Target, an HD domain-containing protein from Alphaproteobacteria: MADRQDHSGMAALSICEALLLAIKDRELLPEHEIVGVLHDAAAVHETAVGNNDEKDMHQAAAVLINKIIASGYRVRQ

Starting antibody Fv, numbered sequentially along each chain (H: heavy, L: light; target residues have no prefix): VH: QVQLVQSGAEVKKPGASVKVSCKAFGYTFNVGFMHWVRQAPGQGLEWVGWIHVRLNLTRYAQKFQGRVTMTRDTSISTAYMELSRLRSDDTAVYYCARREYTPEVIYLSWGQGTMVTVSS VL: DIQMTQSPSSVSASVGDRVTIACQASQYISNYLNWYQQRPGKAPQLLIYKATSLESGVPSRFSGSGSGTDFTLTINSLQPEDFATYYCQQSLETRLTFGGGTKLEIK

Folding the sequences together gives this model.
Amino acid sequence: MADRQDHSGMAALSICEALLLAIKDRELLPEHEIVGVLHDAAAVHETAVGNNDEKDMHQAAAVLINKIIASGYRVRQ
Amino acid sequence: QVQLVQSGAEVKKPGASVKVSCKAFGYTFNVGFMHWVRQAPGQGLEWVGWIHVRLNLTRYAQKFQGRVTMTRDTSISTAYMELSRLRSDDTAVYYCARREYTPEVIYLSWGQGTMVTVSS
Amino acid sequence: DIQMTQSPSSVSASVGDRVTIACQASQYISNYLNWYQQRPGKAPQLLIYKATSLESGVPSRFSGSGSGTDFTLTINSLQPEDFATYYCQQSLETRLTFGGGTKLEIK
């Protein structure tokens, strides 16, 4: 099942999105600091080393992080 | 409150290298992204790349991959961009620009620019 | 990568005119768009952030509108100091992407 989305990865993403929304809604961090955290995470993926498959996976992760920023950290309904 | 002061103008021959410095004053140097952006005479703004100062990570635009190196020295709050194997079409003003994360806005704070002229 | 398409590339206008500059992103960027003004020989300066908000000290004759992919900078009643080049820039990604620029010249 090499192409199936990992259950732990799906759960982790949903938890992180819920946490980002909670942090925003409870005003635990200002929005610019939340975006800064997400940009730092994207930078790690954008500069990751590896074979072509690993680099593709990292690029896809960076794209997903950008979508999370643009969507306002909303959990998919 | 961040002020970025760049090194002076450079005149280089084709095939040479240039290293431009960008010293930060005011706020912390050790966080976030320092970008390099160039502008050829009469042309638009072209992103060269960034260095993440704290993480010491670099990303370059594809056009510059293999010819550009971005570094920093945190002890003197200075970022550097080195461009090698210069060509006449590398003649441009090179800006450093820090991505600022303020309570309301994410924007760029710019250095004054460094003119690099590549001529025979 | 997100590409920014800016139009027109140049505008010839008179003092007192109203000018509109368009910027289009190739992907959804919400309101992560800035406008910069660049005078000859100077670095760009922030004019509008978050698509619609004026930076401190910017005259109210400047306004920004749009969200998603389509954005507009409007200058009402042009003044002599407004003749400059204007750039849009997306702030969603870690990399920078600028529009091609709009040079605003006196007629």
């Amino acid at each position: 099942m090499a192409d199936r989305q990992d259950h732990s990865g799906m759960a982790a993403l949903s938890i992180c999105e819920a946490l980002l929304l909670a942090i925003k809604d409870r005003e635990l961090l200002p929005e610019h600091e939340i975006v800064g955290v997400l940009h730092d995470a994207a930078a790690v993926h954008e500069t990751a080393v590896g074979n072509n498959d690993e680099k593709d996976m990292h690029q896809a992760a960076a794209v997903l992080i950008n979508k999370i920023i643009a969507s306002g950290y909303r959990v998919r309904q | 409150q961040v002020q970025l002061v760049q090194s002076g103008a450079e005149v280089k021959k084709p095939g040479a290298s240039v290293k431009v410095s960008c010293k930060a004053f005011g706020y912390t140097f050790n966080v976030g992204f320092m970008h390099w952006v160039r502008q050829a005479p009469g042309q638009g703004l072209e992103w060269v790349g960034w260095i993440h100062v704290r993480l010491n990570l670099t990303r370059y635009a594809q056009k510059f991959q293999g010819r550009v190196t971005m570094t920093r020295d945190t002890s003197i709050s200075t970022a550097y961009m080195e461009l090698s194997r210069l060509r006449s079409d590398d003649t441009a003003v090179y800006y450093c620009a820090r991505r600022e994360y303020t309570p309301e806005v994410i924007y760029l704070s710019w250095g004054q620019g460094t003119m690099v002229t590549v001529s025979s | 990568d997100i590409q920014m398409t800016q139009s027109p590339s140049s505008v010839s206008a008179s003092v007192g005119d109203r000018v509109t500059i368009a910027c289009q992103a190739s992907q959804y960027i919400s309101n992560y768009l800035n406008w910069y003004q660049q005078r000859p020989g100077k670095a760009p300066q922030l004019l509008i952030y978050k698509a619609t908000s004026l930076e401190s000290g910017v005259p109210s004759r400047f306004s920004g509108s749009g969200s998603g992919t389509d954005f507009t900078l409007t200058i009402n009643s042009l003044q002599p100091e407004d003749f400059a080049t204007y750039y849009c820039q997306q702030s969603l990604e870690t990399r920078l992407t600028f529009g091609g620029g709009t040079k605003l010249e006196i007629k």

All structures and binding effects here are predicted by computation, not measured in an experiment.

## Variant 1

With H:F33->L, L:L92->W and L:T94->Y together, the antibody is predicted to bind far worse than the starting baseline. Originally, H:F33 rests against H39 and A43, L:L92 against I69 and A70, and L:T94 hydrogen-bonds to E46. The variant has no reliable pose, so the loss cannot be traced to one replacement.

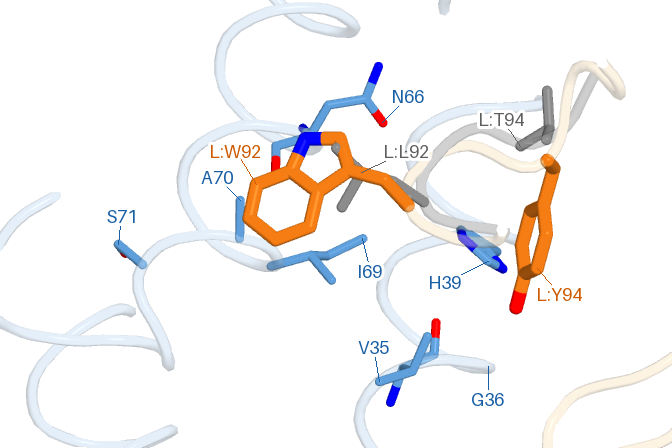
L:T94->Y and L:L92->W laid onto the baseline pose near H39, I69 and A70, with old side chains gray, new ones orange and target residues blue. Throughout, dashed lines are the polar contacts of just the one model drawn; a bond that most other predictions lack is treated as absent in the text.

## Variant 2

L:S30->V, in CDR-L1, reduces predicted binding. The serine lies against A70. A branched, nonpolar side chain may fit there less well, but the variant's placement is too uncertain to tell.

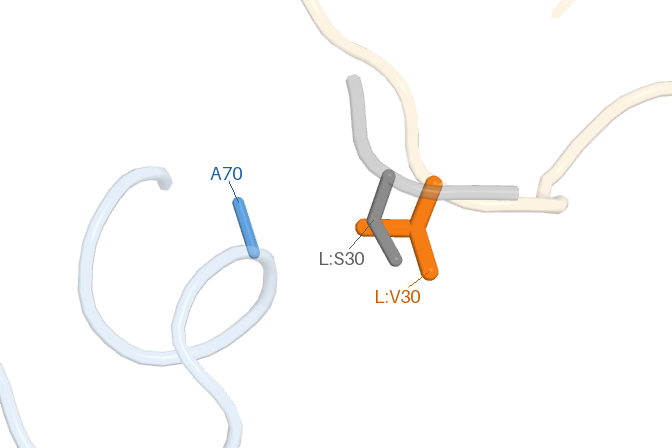
L:S30->V beside A70.

## Variant 3

H:F33->L alone makes the modelled interaction weaker. This CDR-H1 phenylalanine covers H39 and A43. Leucine stays hydrophobic but lacks the broad, flat ring, which may be what this surface needs. Its own contacts cannot be assigned with confidence.

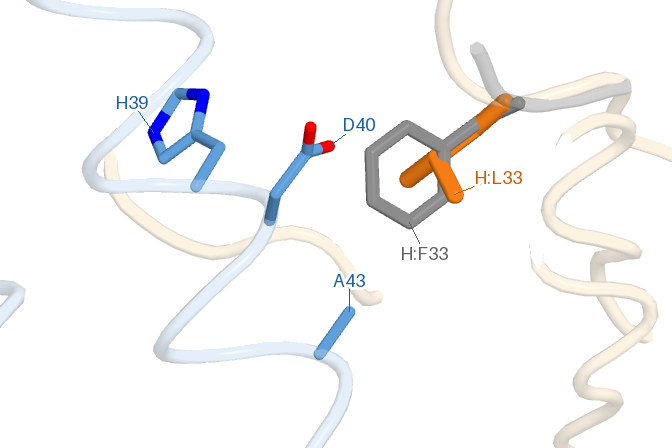
H:F33->L with H39, D40 and A43.

## Variant 4

H:F33->Y is predicted to bind worse. Tyrosine keeps the ring that meets H39 and A43, so aromatic character alone seems insufficient. The added hydroxyl may be crowded or poorly solvated, though no dependable pose confirms this.

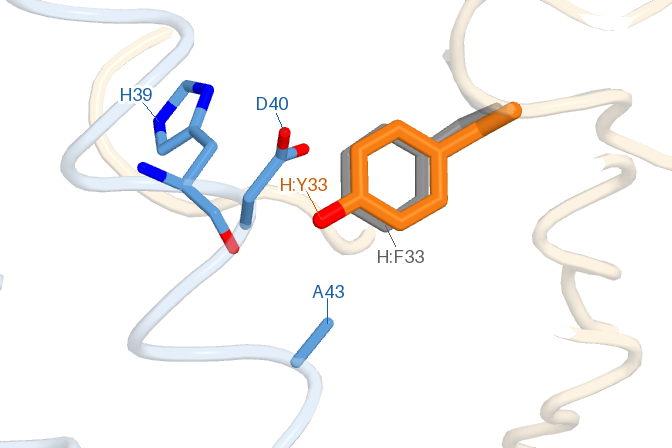
H:F33->Y laid onto the baseline pose near H39, D40 and A43.

## Variant 5

Predicted binding falls sharply with L:L92->Q in CDR-L3. The leucine sits against I69 and A70 while its backbone hydrogen-bonds to H39. Glutamine offers the same backbone, so a polar amide facing a nonpolar patch is the likelier problem, although the new arrangement is unresolved.

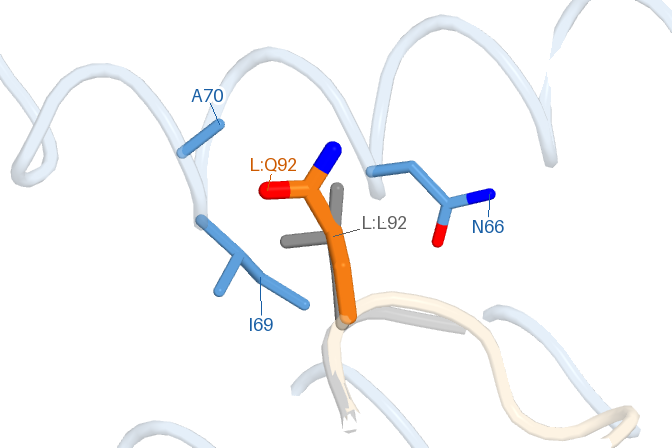
L:L92->Q overlaid on the baseline pose near N66, I69 and A70.

## Variant 6

After L:E93->N, also in CDR-L3, the modelled interaction gets weaker. The glutamate only grazes H39 and N66, and the variant cannot be placed reliably. The contacts do not explain this loss.

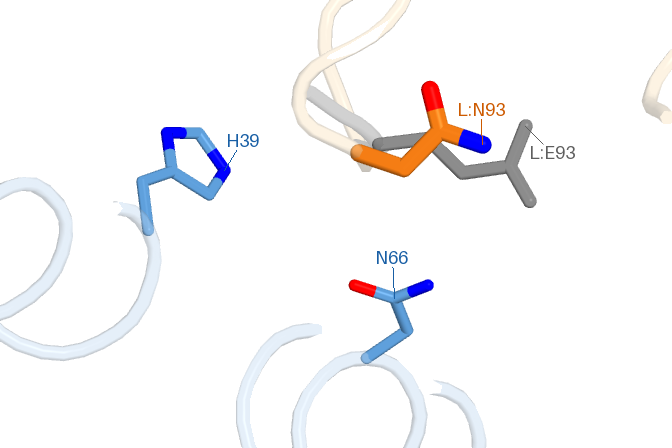
L:E93->N near H39 and N66.

## Variant 7

H:G32->R, in CDR-H1, is predicted to bind far better. Glycine makes no lasting contact with the target. Arginine forms salt bridges with E33 and D40, hydrogen-bonds to the G36 backbone and lies along G36 and D40. Its length and positive charge appear well matched to this acidic stretch of helix. This variant becomes the baseline.

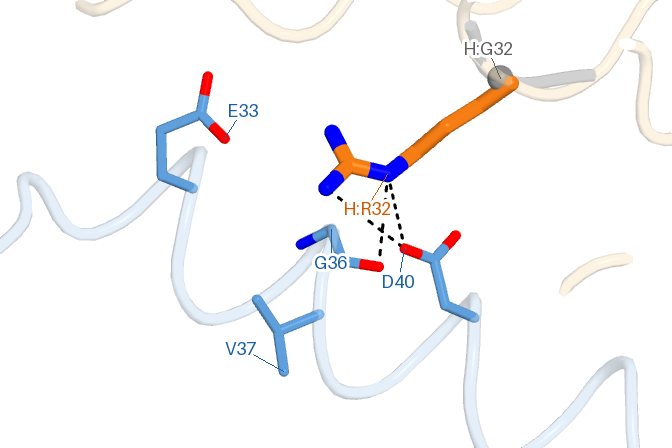
H:G32->R with E33, G36, V37 and D40.

## Variant 8

L:Y32->L, in CDR-L1, leaves predicted binding about unchanged. Tyrosine leans on I69, whereas leucine hardly reaches it, and the backbone hydrogen bond from H:T102 to target H32 also disappears. Neither contact seems essential here. The baseline keeps its tyrosine.

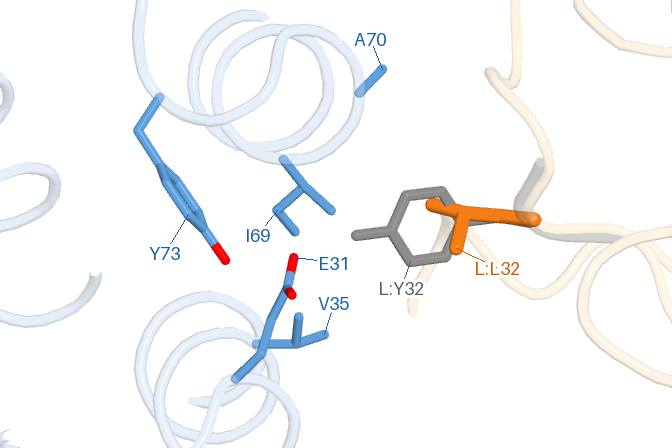
L:Y32->L near V35, I69 and Y73.

## Variant 9

Combining H:L57->N, H:I106->L and L:T94->A reduces predicted binding. In CDR-H2, H:L57 spans A43, V44 and T47, while asparagine keeps only T47, adding a hydrogen bond to it. In CDR-H3, H:L106 retains V35 but trades target H32 for H39. L:A94 still meets H39 but loses the packing and hydrogen bond with E46, and nearby L:E93 settles against N66. Less nonpolar coverage or the missing hydroxyl could explain the result, but neither is isolated.

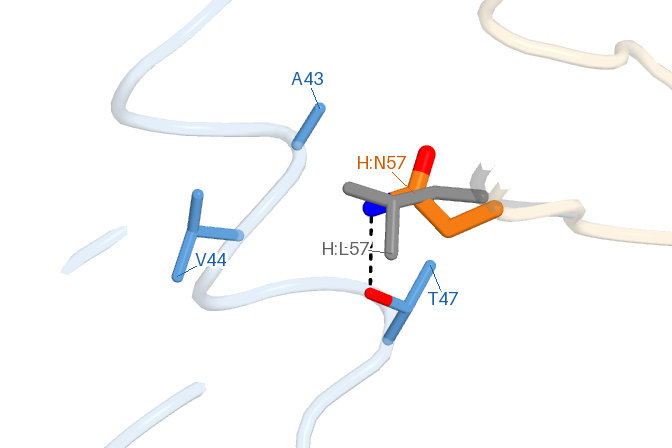
H:L57->N with A43, V44 and T47.

## Variant 10

With L:Y32->R, the modelled interaction stays about as strong. Packing against I69 gives way to a salt bridge with E31. The exchange may be even or, as leucine also suggests, this position may contribute little. The replacement is not kept.

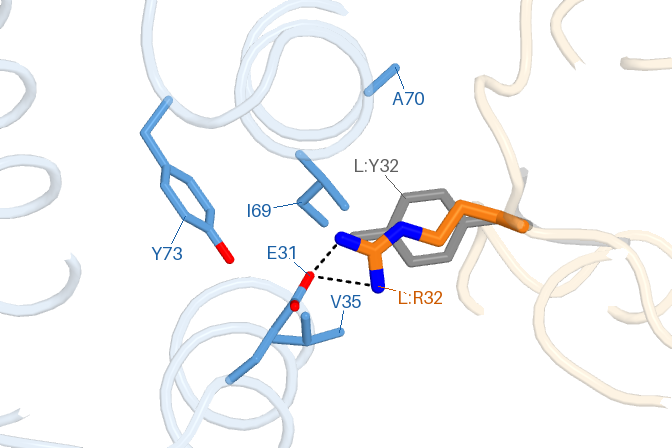
L:Y32->R near E31, V35 and I69.

## Variant 11

The variant carrying H:F33->I, H:R54->E and H:Y101->F is predicted to bind far worse. It gives up the ring against H39 and A43, the arginine paired with D40, and the CDR-H3 hydroxyl that hydrogen-bonds to H39. Repulsion between the new glutamate and D40 is plausible, but there is no trustworthy pose, and the effects cannot be separated.

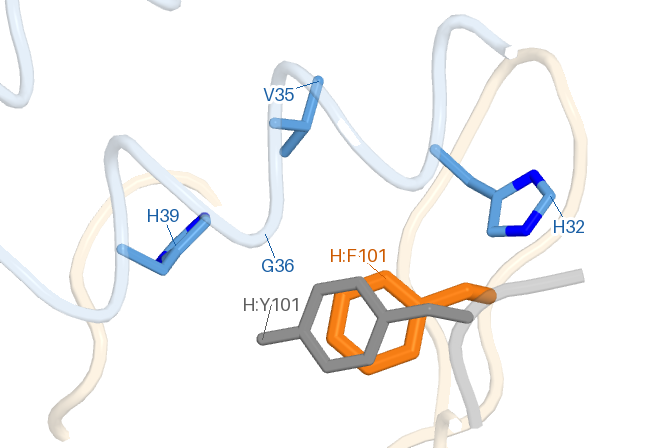
H:Y101->F with target H32, V35, G36 and H39.

## Variant 12

H:F33->M, H:L55->I and H:P103->Y together make the modelled interaction much weaker. In the baseline, H:F33 covers H39 and A43, H:L55 brushes D40 and V44, and H:P103 rests on target H32. Losing the phenylalanine ring or proline's restraint on CDR-H3 could matter, but the variant's contacts remain uncertain.

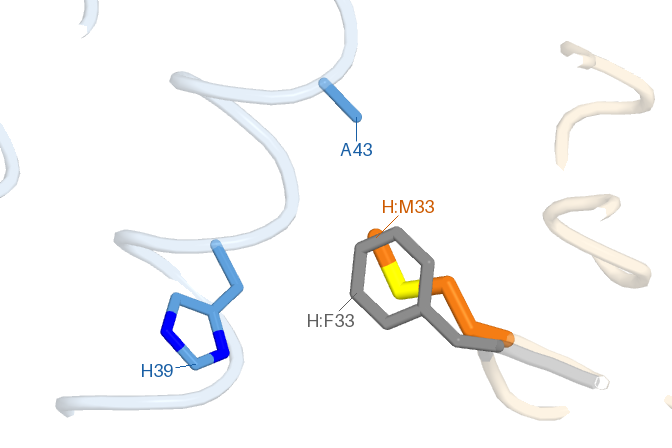
H:F33->M beside H39 and A43.

## Variant 13

Predicted binding is greatly reduced by H:R32->M, H:R54->F and H:L55->F. Neutral side chains cannot supply the arginines' salt bridges to E33 and D40, and H:F55 adds bulk where leucine lightly touches D40 and V44. Lost charge pairing is a reasonable inference, although no clear pose emerges and no replacement is tested alone.

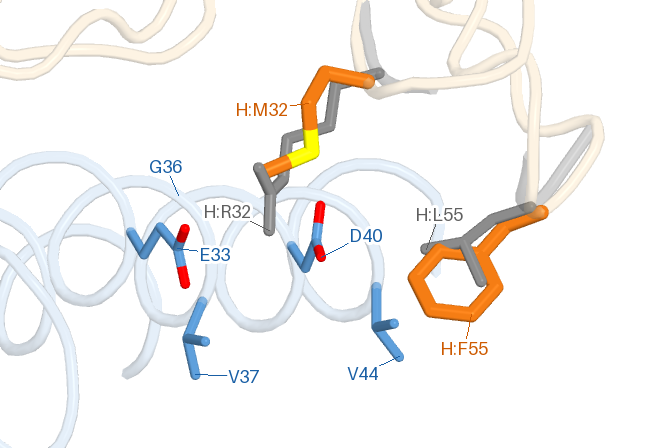
H:R32->M and H:L55->F near E33, G36, D40 and V44.

## Variant 14

H:H52->Y, in CDR-H2, is predicted to bind worse. Tyrosine hydrogen-bonds to D40, as histidine does, and adds packing against D40 and A43. Elsewhere, however, H:L57 leaves A43, and target H32 loses its packing with H:Y101 and its backbone hydrogen bond with H:T102. The larger ring seems to gain local contact at the expense of the wider fit.

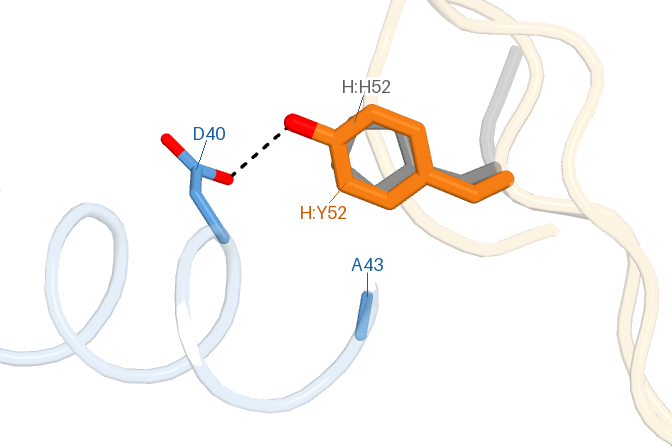
H:H52->Y with D40 and A43.

## Variant 15

With H:V105->G, L:Y32->F and L:E93->M, predicted binding is improved. L:F32 keeps the contact with I69 and also reaches V35, nonpolar partners that suit a ring without a hydroxyl. H:G105, in CDR-H3, has no steady contact, like the valine before it, and L:M93 skims H39 and N66 just as glutamate does. The new packing may help, as may altered loop flexibility or the removed negative charge, but no single replacement can be credited. All three enter the baseline.

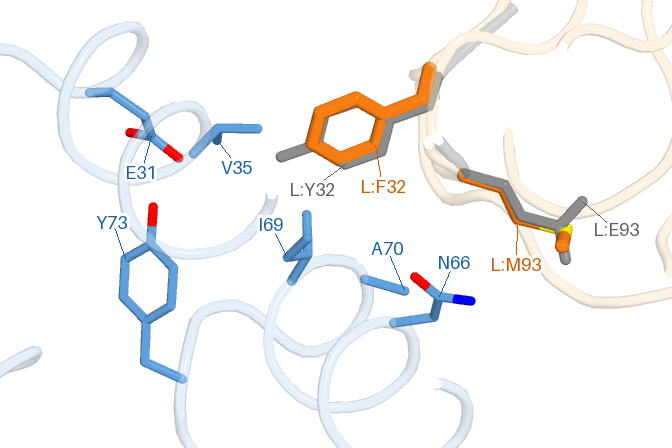
L:Y32->F and L:E93->M near V35, N66 and I69.

## Variant 16

L:L92->I makes little difference to predicted binding. Isoleucine preserves the backbone hydrogen bond to H39 and the packing against I69 and A70. It also meets N66, while H:R99 comes against H39, without evident benefit. Set beside the glutamine result, this suggests that a medium-sized nonpolar side chain is what counts. The baseline keeps leucine.

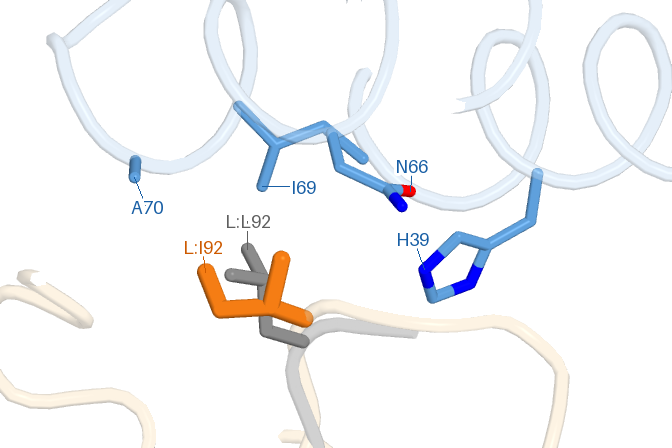
L:L92->I with H39, N66, I69 and A70.

## Final design

The best design is variant 15, which carries H:G32->R, H:V105->G, L:Y32->F and L:E93->M. It is predicted to bind far better than the start, with a confidently modelled interface.

Final sequence: VH: QVQLVQSGAEVKKPGASVKVSCKAFGYTFNVRFMHWVRQAPGQGLEWVGWIHVRLNLTRYAQKFQGRVTMTRDTSISTAYMELSRLRSDDTAVYYCARREYTPEGIYLSWGQGTMVTVSS VL: DIQMTQSPSSVSASVGDRVTIACQASQYISNFLNWYQQRPGKAPQLLIYKATSLESGVPSRFSGSGSGTDFTLTINSLQPEDFATYYCQQSLMTRLTFGGGTKLEIK

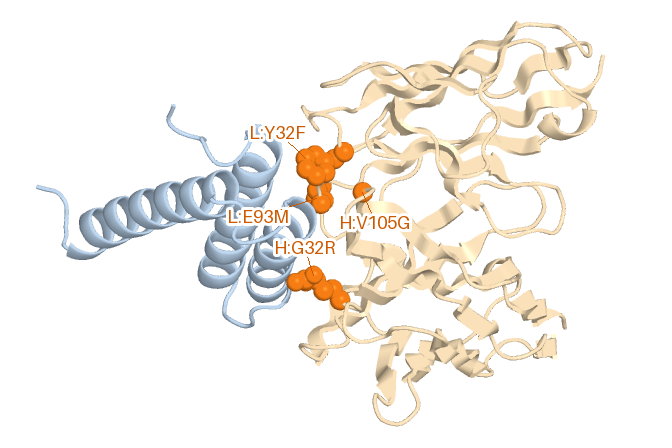
The whole final complex, with the target pale blue, the binder pale orange and side chains that differ from the start as orange spheres.

## What the target wants

The predictions favor positive charge facing E33 and D40. Arginine at H:32 gives the clearest gain, joining H:R54 and H:H52 around D40. Combinations that neutralize both arginines or reverse the charge of H:R54 fare badly.

Around H39 and A43, they favor phenylalanine at H:33 over leucine or tyrosine. The best design also retains the hydroxyls of H:Y101 and L:T94, directed at H39 and E46, and nonpolar H:L57 across A43, V44 and T47, though these are changed only in combinations.

Against I69 and A70, the predictions favor leucine or isoleucine at L:92 and disfavor polar glutamine. L:32 is more tolerant, with phenylalanine in the best design. Other replacements to avoid are H:H52->Y, whose added contacts come with losses elsewhere, and L:S30->V and L:E93->N, which reduce predicted binding even though the original residues make only modest contact.